# Reworking a minibinder against a Nocardiaceae tRNA(adenine(34)) deaminase, one variant at a time

## The surface and the starting design

The binder covers a mostly helical face of the target, tRNA(adenine(34)) deaminase from Nocardiaceae. Small residues, chiefly alanine, glycine and serine, form much of that face, with acidic side chains and an arginine set among them. The binder is a 73-residue minibinder. Every structure and every binding outcome below was computed from models, and none has been checked at the bench.

Target sequence: MEPDEAVGLALSVAGEGLSAGEMPIGAVVFDDERILGRAYTQEKALGRRMVHADLLAIQQADEMLGFTHPAGTLTLAVNLEPCLMCMGAAITLGVRRVWFALPSPDDGAVALLDSWSPPQELSFFAKPDEIRGGIRSDEARAQFAVYAAGDGPPSMRAWAGDLASRADDGPPSRRPPGDA

Starting binder sequence: MKKTKKELAEKLKKKEPPFSKKTLKATFKVFKEVAKDLGLTPKEYYEEVKEKNPKVGEIYAAAGYESGYDYED

In silico complex, binder last:
């Protein structure tokens, strides 16, 4: 599955969440043969702060794989840059590619990986080989603009409106040019 | 068009933050993908959203208009 298609599925899942009244954050986890997890954020529906799209999709993939190996490469696609919790879960599952639309300046974890390395003896606990943002970011921005114009709590609408108005050039200091 | 998708689109383009023509087209593109993934036509999905979430439904109506789609067909 190509990056644009994969992030497109994450955007589609986020759109389902948006229609259900959730913050429009959606994630898919897949290998070379099939989708292993797909979820949108459910903090409103379940009343819990850790029910993030990425974590749910990763948990579904974990349940589906059990102790079996994925077919080829595990990929996480998400419409918003993963936070620290969700990136840790991705690494733990063995996700090697992370593709996302919109950077998350407040809680995005991609830059934090530059300052951390797993112990060498835990090679299965490796950082992703490929992390790519900015994929279909205008469409993710549009989803957050829709949420901001809706009926959600004022603080959440303000947060979504801020994401909708940000330029893609703004991740703080952590990205290496062309090499990372 | 009732009152209408054109008038809604023009109203949304004046909001802060504004819903530009580009933003409404991006919204409709994803909306169609959601409908497809659910096994629904855009019209069927629009009717569900309009019932459950009227404000979001208004935005999708305007997005369809800006993208040349008529939900009534």
């Amino acid at each position: 599955m190509e990056p644009d298609e994969a992030v497109g599925l994450a955007l589609s899942v986020a759109g389902e969440g948006l229609s259900a009244g959730e913050m429009p954050i959606g994630a898919v986890v897949f290998d070379d043969e099939r989708i292993l997890g797909r979820a949108y954020t459910q903090e409103k529906a379940l009343g819990r702060r850790m029910v993030h799209a990425d974590l749910l999709a990763i948990q579904q993939a974990d349940e589906m794989l059990g102790f079996t190996h994925p077919a080829g490469t595990l990929t996480l696609a998400v419409n918003l840059e993963p936070c620290l919790m969700c990136m840790g879960a991705a690494i733990t599952l063995g996700v090697r590619r992370v593709w996302f639309a919109l950077p998350s300046p407040d809680d995005g974890a991609v830059a934090l990986l530059d300052s951390w390395s797993p112990p060498q003896e835990l090679s299965f606990f490796a950082k992703p080989d490929e992390i790519r943002g900015g994929i279909r970011s205008d469409e993710a921005r549009a989803q957050f603009a829709v949420y901001a114009a809706g009926d959600g709590p004022p603080s959440m609408r303000a947060w979504a409106g801020d994401l909708a108005s940000r330029a893609d050039d703004g991740p703080p200091s952590r990205r290496p040019p062309g090499d990372a | 068009m009732k009152k209408t998708k054109k008038e809604l689109a023009e109203k949304l383009k004046k909001k802060e933050p504004p819903f530009s023509k580009k933003t409404l087209k991006a919204t409709f593109k994803v909306f169609k993908e959601v409908a497809k993934d659910l096994g629904l036509t855009p019209k069927e999905y629009y009717e569900e959203v309009k019932e459950k979430n009227p404000k979001v439904g208004e935005i999708y109506a305007a997005a369809g208009y800006e993208s040349g789609y008529d939900y009534e067909d």

Most of the starting contacts came from the binder's helix 2. Its K22 formed a salt bridge with target D138, K29 one with target E139, and E33 one with target R136. Between them, V30 lay against target L11 and E139, V34 against target S12, G15 and E16, and D37 hydrogen-bonded to target S12. Ahead of that helix, the loop residue F19 sat on target A145, V146 and A149. From helix 3, Y45 hydrogen-bonded to target S19. From helix 4, K55 paired with target D151, while V56 and I59 rested on target V146.

Each variant was compared with the template, meaning the best design so far.

## 1. Y60→L

This mutation in binder helix 4 was predicted to bind much worse, so the template stayed as it was. Y60 had only light contact with target G15, L18 and S19, and with leucine the model could no longer place the binder reliably. So large a drop is more than those contacts explain. One possible reason is the loss of tyrosine's hydroxyl-bearing ring.

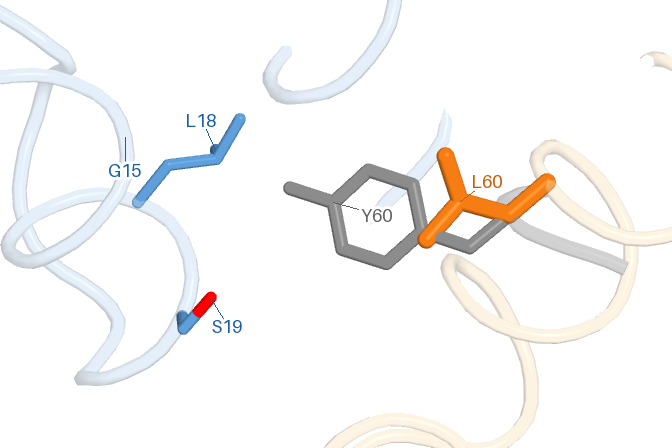
Y60→L near target G15, L18 and S19, with the old side chain in gray, the new one in orange and the target's residues in blue, the variant laid onto the earlier design's pose. Dashes in these pictures mark polar contacts in a single prediction; the text counts only contacts that most of the models share.

## 2. F19→K + V30→K

Together, these two mutations were expected to hurt binding badly, and the template was kept. F19 had covered target A145, V146 and A149, and V30 had touched target L11 and E139. With both changed, no dependable binding arrangement came out of the model. The likely reason is that two charged side chains replaced nonpolar ones against a largely nonpolar surface. The pair was tested only as a pair, so the damage can't be divided between them.

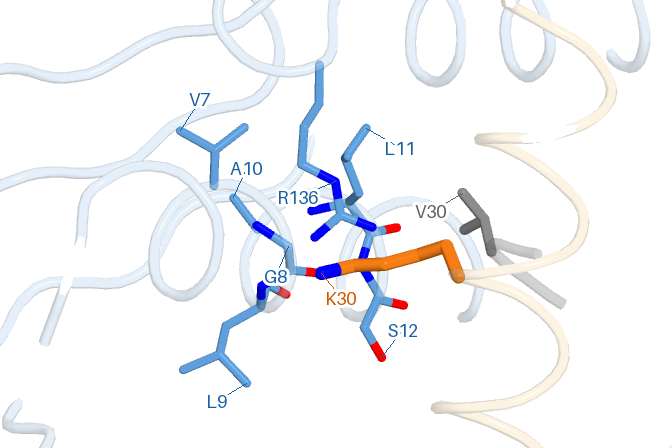
V30→K near target L11, S12 and R136, the variant laid onto the earlier design's pose.

## 3. K55→Y

Swapping this helix 4 lysine for tyrosine was predicted to be severely damaging, and the template did not change. K55 had lain against target G150 and D151 and formed a salt bridge with D151. The variant's binding position could not be modeled with confidence. Tyrosine has no positive charge to offer the aspartate, which probably matters here.

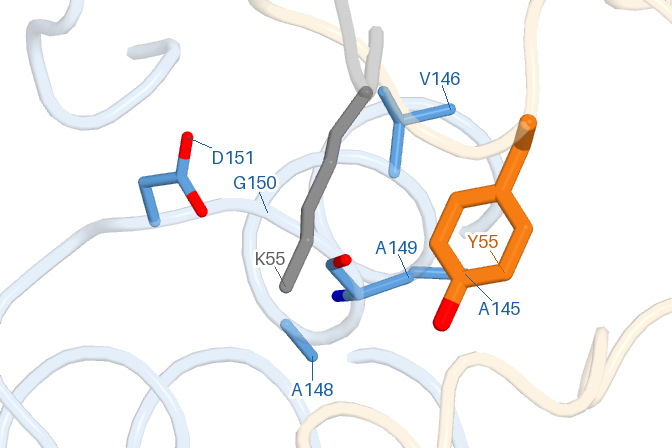
K55→Y near target A149, G150 and D151, the variant laid onto the earlier design's pose.

## 4. L38→Y

The L38→Y variant was a poorer predicted binder and was not carried forward. In helix 2, L38 rested against target E16. Tyrosine kept that contact and added a hydrogen bond to E16, but the binder's V34 lost its own contact with the same glutamate. Tyrosine's extra bulk may have disturbed its neighbor, costing more than the new hydrogen bond gave back.

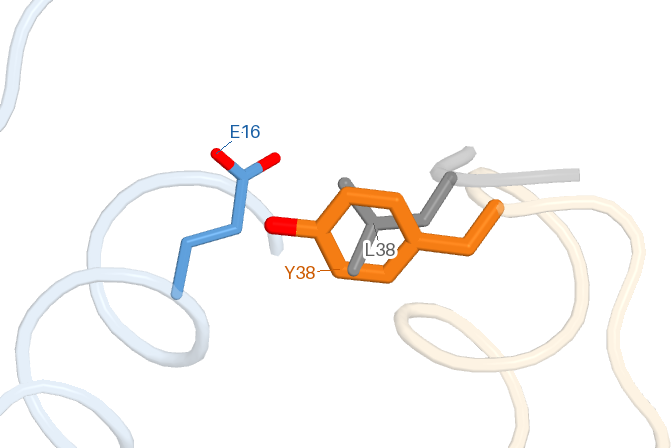
L38→Y beside target E16.

## 5. D37→T

Threonine at this helix 2 position was predicted to bind worse, so the template stood. D37 hydrogen-bonded to target S12, and T37 did the same, so the contacts alone don't account for the loss. Threonine is uncharged, and its hydrogen bond may be the weaker one for that reason.

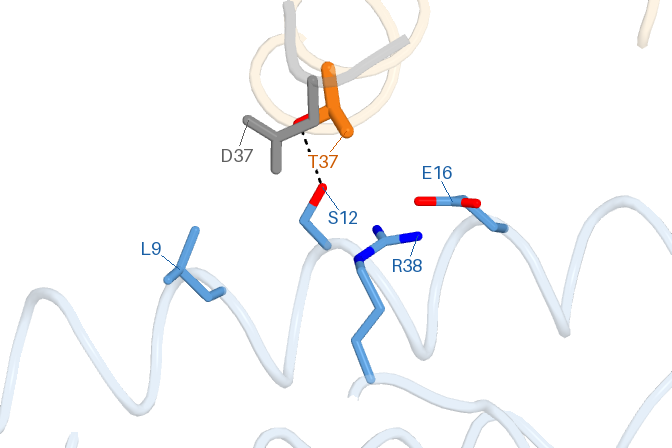
D37→T near target S12 and E16.

## 6. K29→Q

Replacing K29 with glutamine was expected to hurt, and the change was dropped. The helix 2 lysine had formed a salt bridge with target E139, although it also sat near target R136, which carries the same charge. Q29 only grazed E139, and the binder's V34 again lost its contact with target E16. Glutamine relieves the repulsion from R136 but also gives up the attraction to E139, and the second effect probably weighed more.

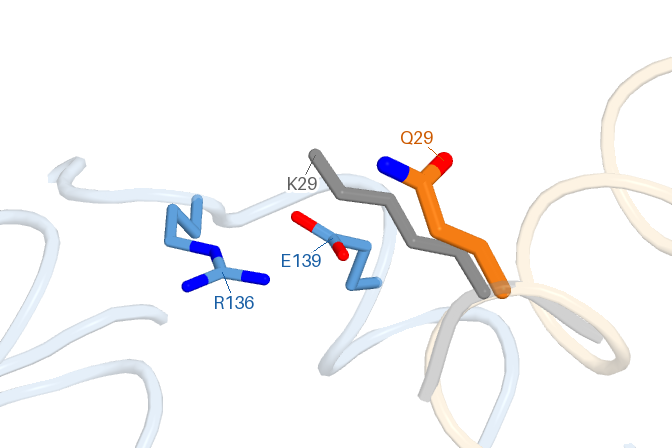
K29→Q between target R136 and E139.

## 7. K55→E

Reversing the charge at position 55 was predicted to be highly damaging, leaving the template unchanged. The lysine's salt bridge with target D151 could not survive, and no trustworthy placement of the binder was obtained. A glutamate facing an aspartate would be expected to repel it.

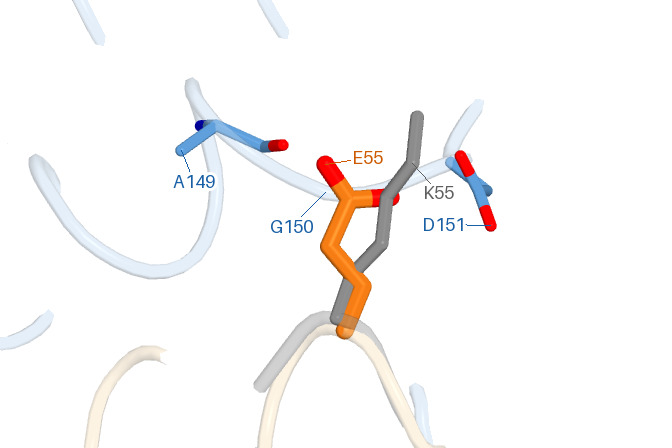
K55→E near target A149, G150 and D151.

## 8. K55→H

Histidine in the same place was also a far poorer predicted binder, and the template was retained. Once more the modeled complex was too uncertain to give new contacts. Histidine is mostly neutral near physiological pH, so it is probably a weak substitute for lysine opposite target D151.

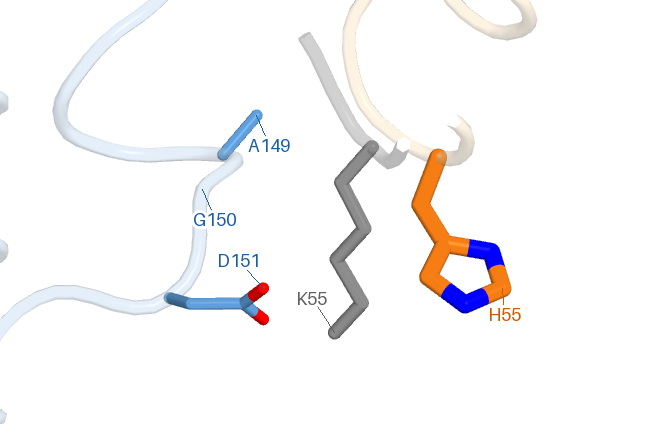
K55→H near target A149, G150 and D151, the variant laid onto the earlier design's pose.

## 9. V30→M

The V30→M variant was predicted to bind worse and was set aside. M30 kept the contact with target L11 but lost the one with target E139. The binder's A26 and K29 also came away from E139, while N53 gained a hydrogen bond to the backbone of target S19. Methionine is nonpolar like valine but longer, and the added length may have pushed this part of the helix off E139.

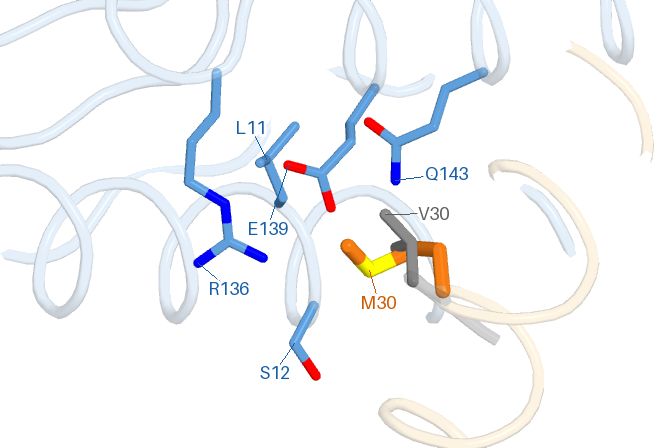
V30→M near target L11, S12 and E139.

## 10. A9→V

This helix 1 mutation was predicted to be advantageous, and A9→V became part of the template. Neither the alanine nor the valine had a lasting contact with the target. Elsewhere, the binder's loop residue P17 settled against target A145, G161 and A164. How position 9 would bring that about is not visible in the contacts. A larger nonpolar side chain may help the binder hold its own shape, but that is a guess.

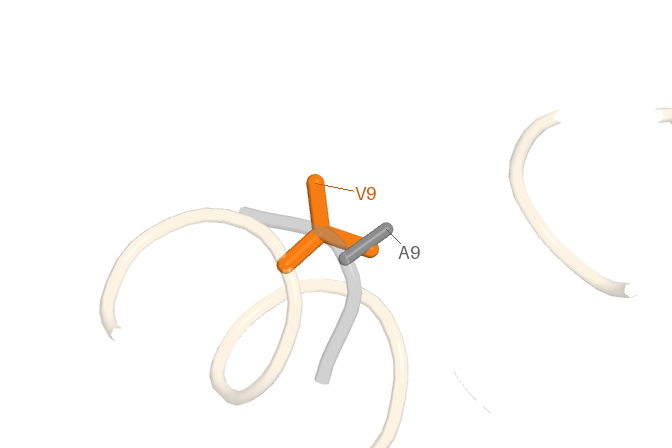
A9→V in binder helix 1, with no target residue close enough to be drawn.

## 11. G64→A

Changing this helix 4 glycine to alanine was expected to help, and the template now carried A9→V and G64→A. Position 64 did not touch the target before or after. The listed contacts actually thinned out: P17 left target A145 and A164, and V34 left target E16. The gain therefore can't be read from the interface. Alanine generally suits a helix better than glycine, which could have steadied the binder.

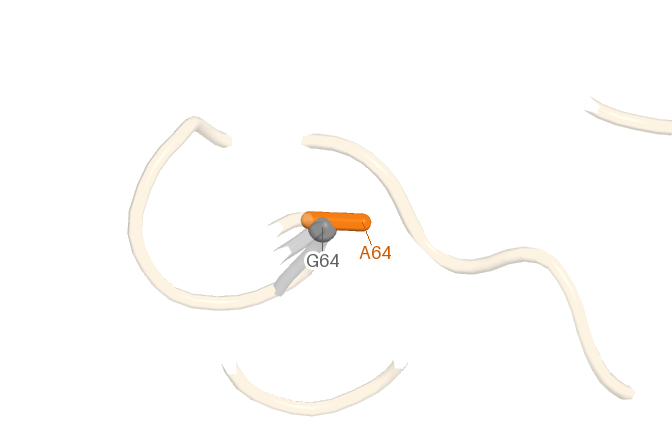
G64→A in binder helix 4, with no target residue close enough to be drawn.

## 12. Y60→D

Aspartate at position 60 was predicted to bind much worse, and the template held. Y60 still had only slight contact with target G15, L18 and S19, and the variant gave no reliable binding position. Aspartate is small and charged, and it lacks tyrosine's ring and hydroxyl, a plausible though unproven cause.

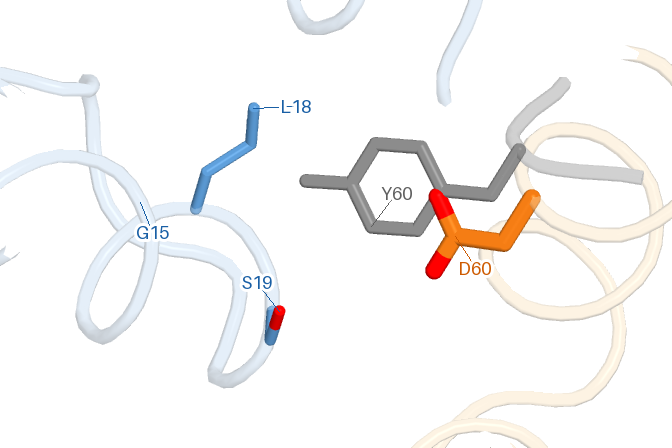
Y60→D near target G15, L18 and S19, the variant laid onto the earlier design's pose.

## 13. N53→T

The N53→T variant was a poorer predicted binder, so asparagine stayed. In the template, the side chain of this loop residue hydrogen-bonded to the backbone of target L18 and S19. T53 merely brushed L18, S19, G21 and D151, and P17 lost its contact with target G161. There were gains too: V34 met target E16, Y45 lay against target S19, and the backbone of K55 hydrogen-bonded to target D151. They did not make up the difference, perhaps because threonine is shorter and has no amide group.

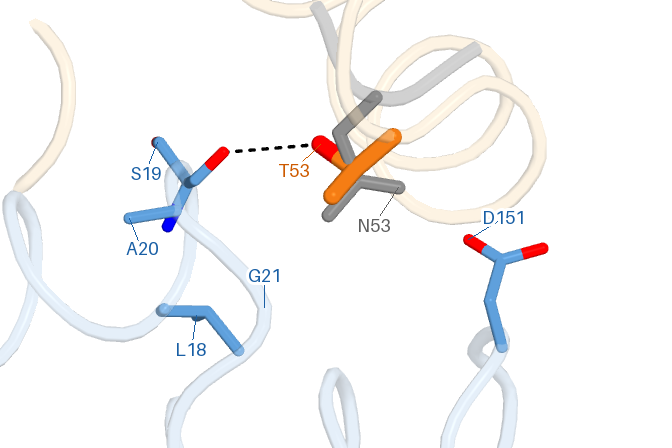
N53→T near target L18, S19, G21 and D151.

## 14. F19→L + E33→R

This pair was predicted to bind better, and both mutations entered the template. L19 kept only target A145 of the three residues F19 had touched. E33 had paired with target R136 while sitting near the like-charged E139. R33 instead formed a salt bridge with target E5, though it now sat near R136, another positive charge. P17 regained target A145, T27 reached target V146, and K29 lost its salt bridge with target E139. The new pairing with E5 may have contributed, but neither mutation was tested alone, so the credit remains shared.

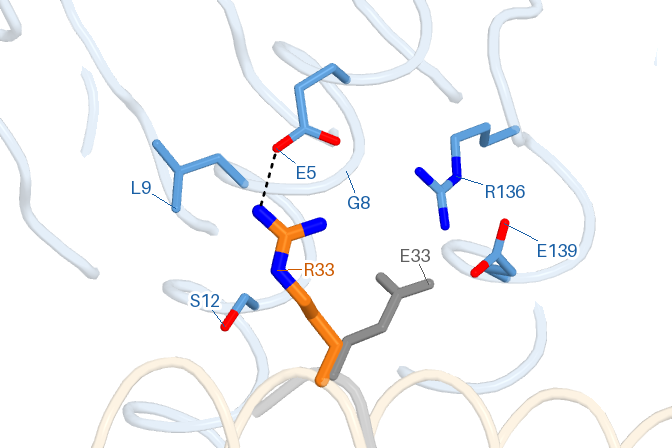
E33→R near target E5, R136 and E139.

## 15. Y60→W

Tryptophan at position 60 was expected to hurt badly, and the template was left alone. W60 had no lasting contact with the target, even though K29 recovered its salt bridge with target E139. Tryptophan is aromatic but larger than tyrosine and lacks its hydroxyl, so an aromatic ring alone does not seem to be enough here.

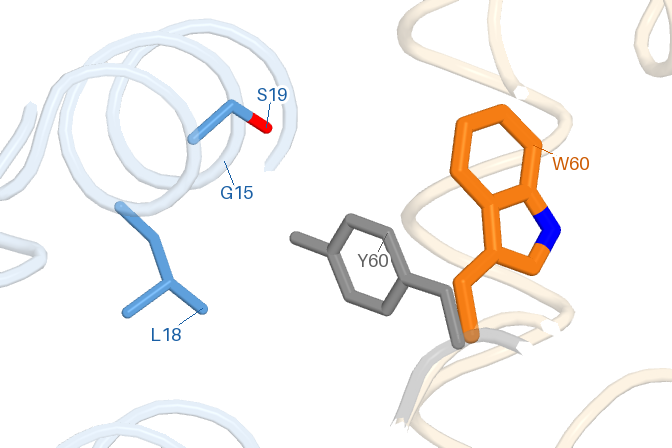
Y60→W near target G15, L18 and S19.

## 16. K52→L

This helix 3 mutation was predicted to be tolerated, with binding about the same, and it was not carried forward. K52 lay against target A20, and L52 touched both S19 and A20. The original contact did not rely on lysine's charge, which may be why a nonpolar side chain served equally well.

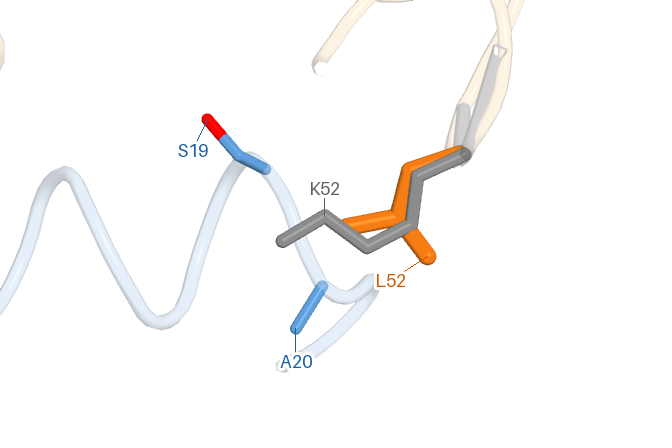
K52→L near target S19 and A20.

## 17. K22→R + N53→T

The combined variant was predicted to bind worse, and the template was unchanged. R22 kept the salt bridge with target D138. T53 hydrogen-bonded to the backbone of target S19 and touched S19 and A20, but the hydrogen bond to L18 was gone. That loss may be part of the cause, although this pair alone can't show which mutation was responsible.

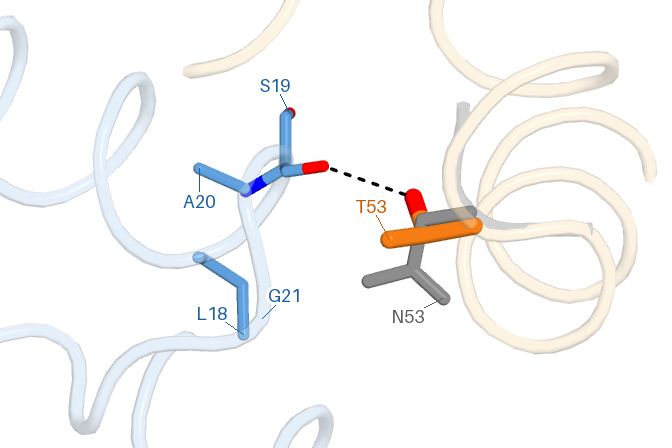
N53→T near target L18, S19, A20 and G21.

## The best design

The best design was the template from variant 14, carrying A9→V, G64→A, F19→L and E33→R. It was predicted to bind far better than the starting design, with a confidently modeled interface.

Best binder sequence: MKKTKKELVEKLKKKEPPLSKKTLKATFKVFKRVAKDLGLTPKEYYEEVKEKNPKVGEIYAAAAYESGYDYED

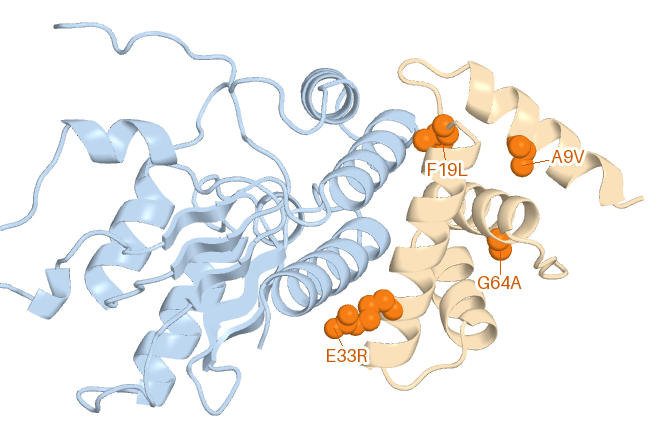
The whole final complex, with the target in pale blue, the binder in pale orange and the side chains that differ from the start shown as orange spheres.

## What this target wants from a binder

The predictions favor a helix 2 that matches the target's mix of charged and small residues. At position 30 they favor valine, since methionine was worse and lysine failed as part of a pair. Leucine at 38 and aspartate at 37 each beat the one alternative tried. Lysine at 29 outperformed glutamine, although the best design no longer shows its salt bridge with target E139. A basic residue at 22 keeps the pairing with target D138, but arginine was never tried there alone.

Position 55 calls for lysine beside target D151: tyrosine, histidine and glutamate were all much worse. Position 60 calls for tyrosine, for reasons its light contacts don't reveal. Asparagine suits position 53, where it reaches the backbone of target L18 and S19. Position 52 looks permissive.

Leucine at 19 and arginine at 33 are favored as a pair, with their separate effects unknown. The gains at 9 and 64 suggest that residues away from the interface deserve attention too. What the predictions advise against is losing the positive charge at 55, replacing Y60, or placing lysines at 19 and 30 together.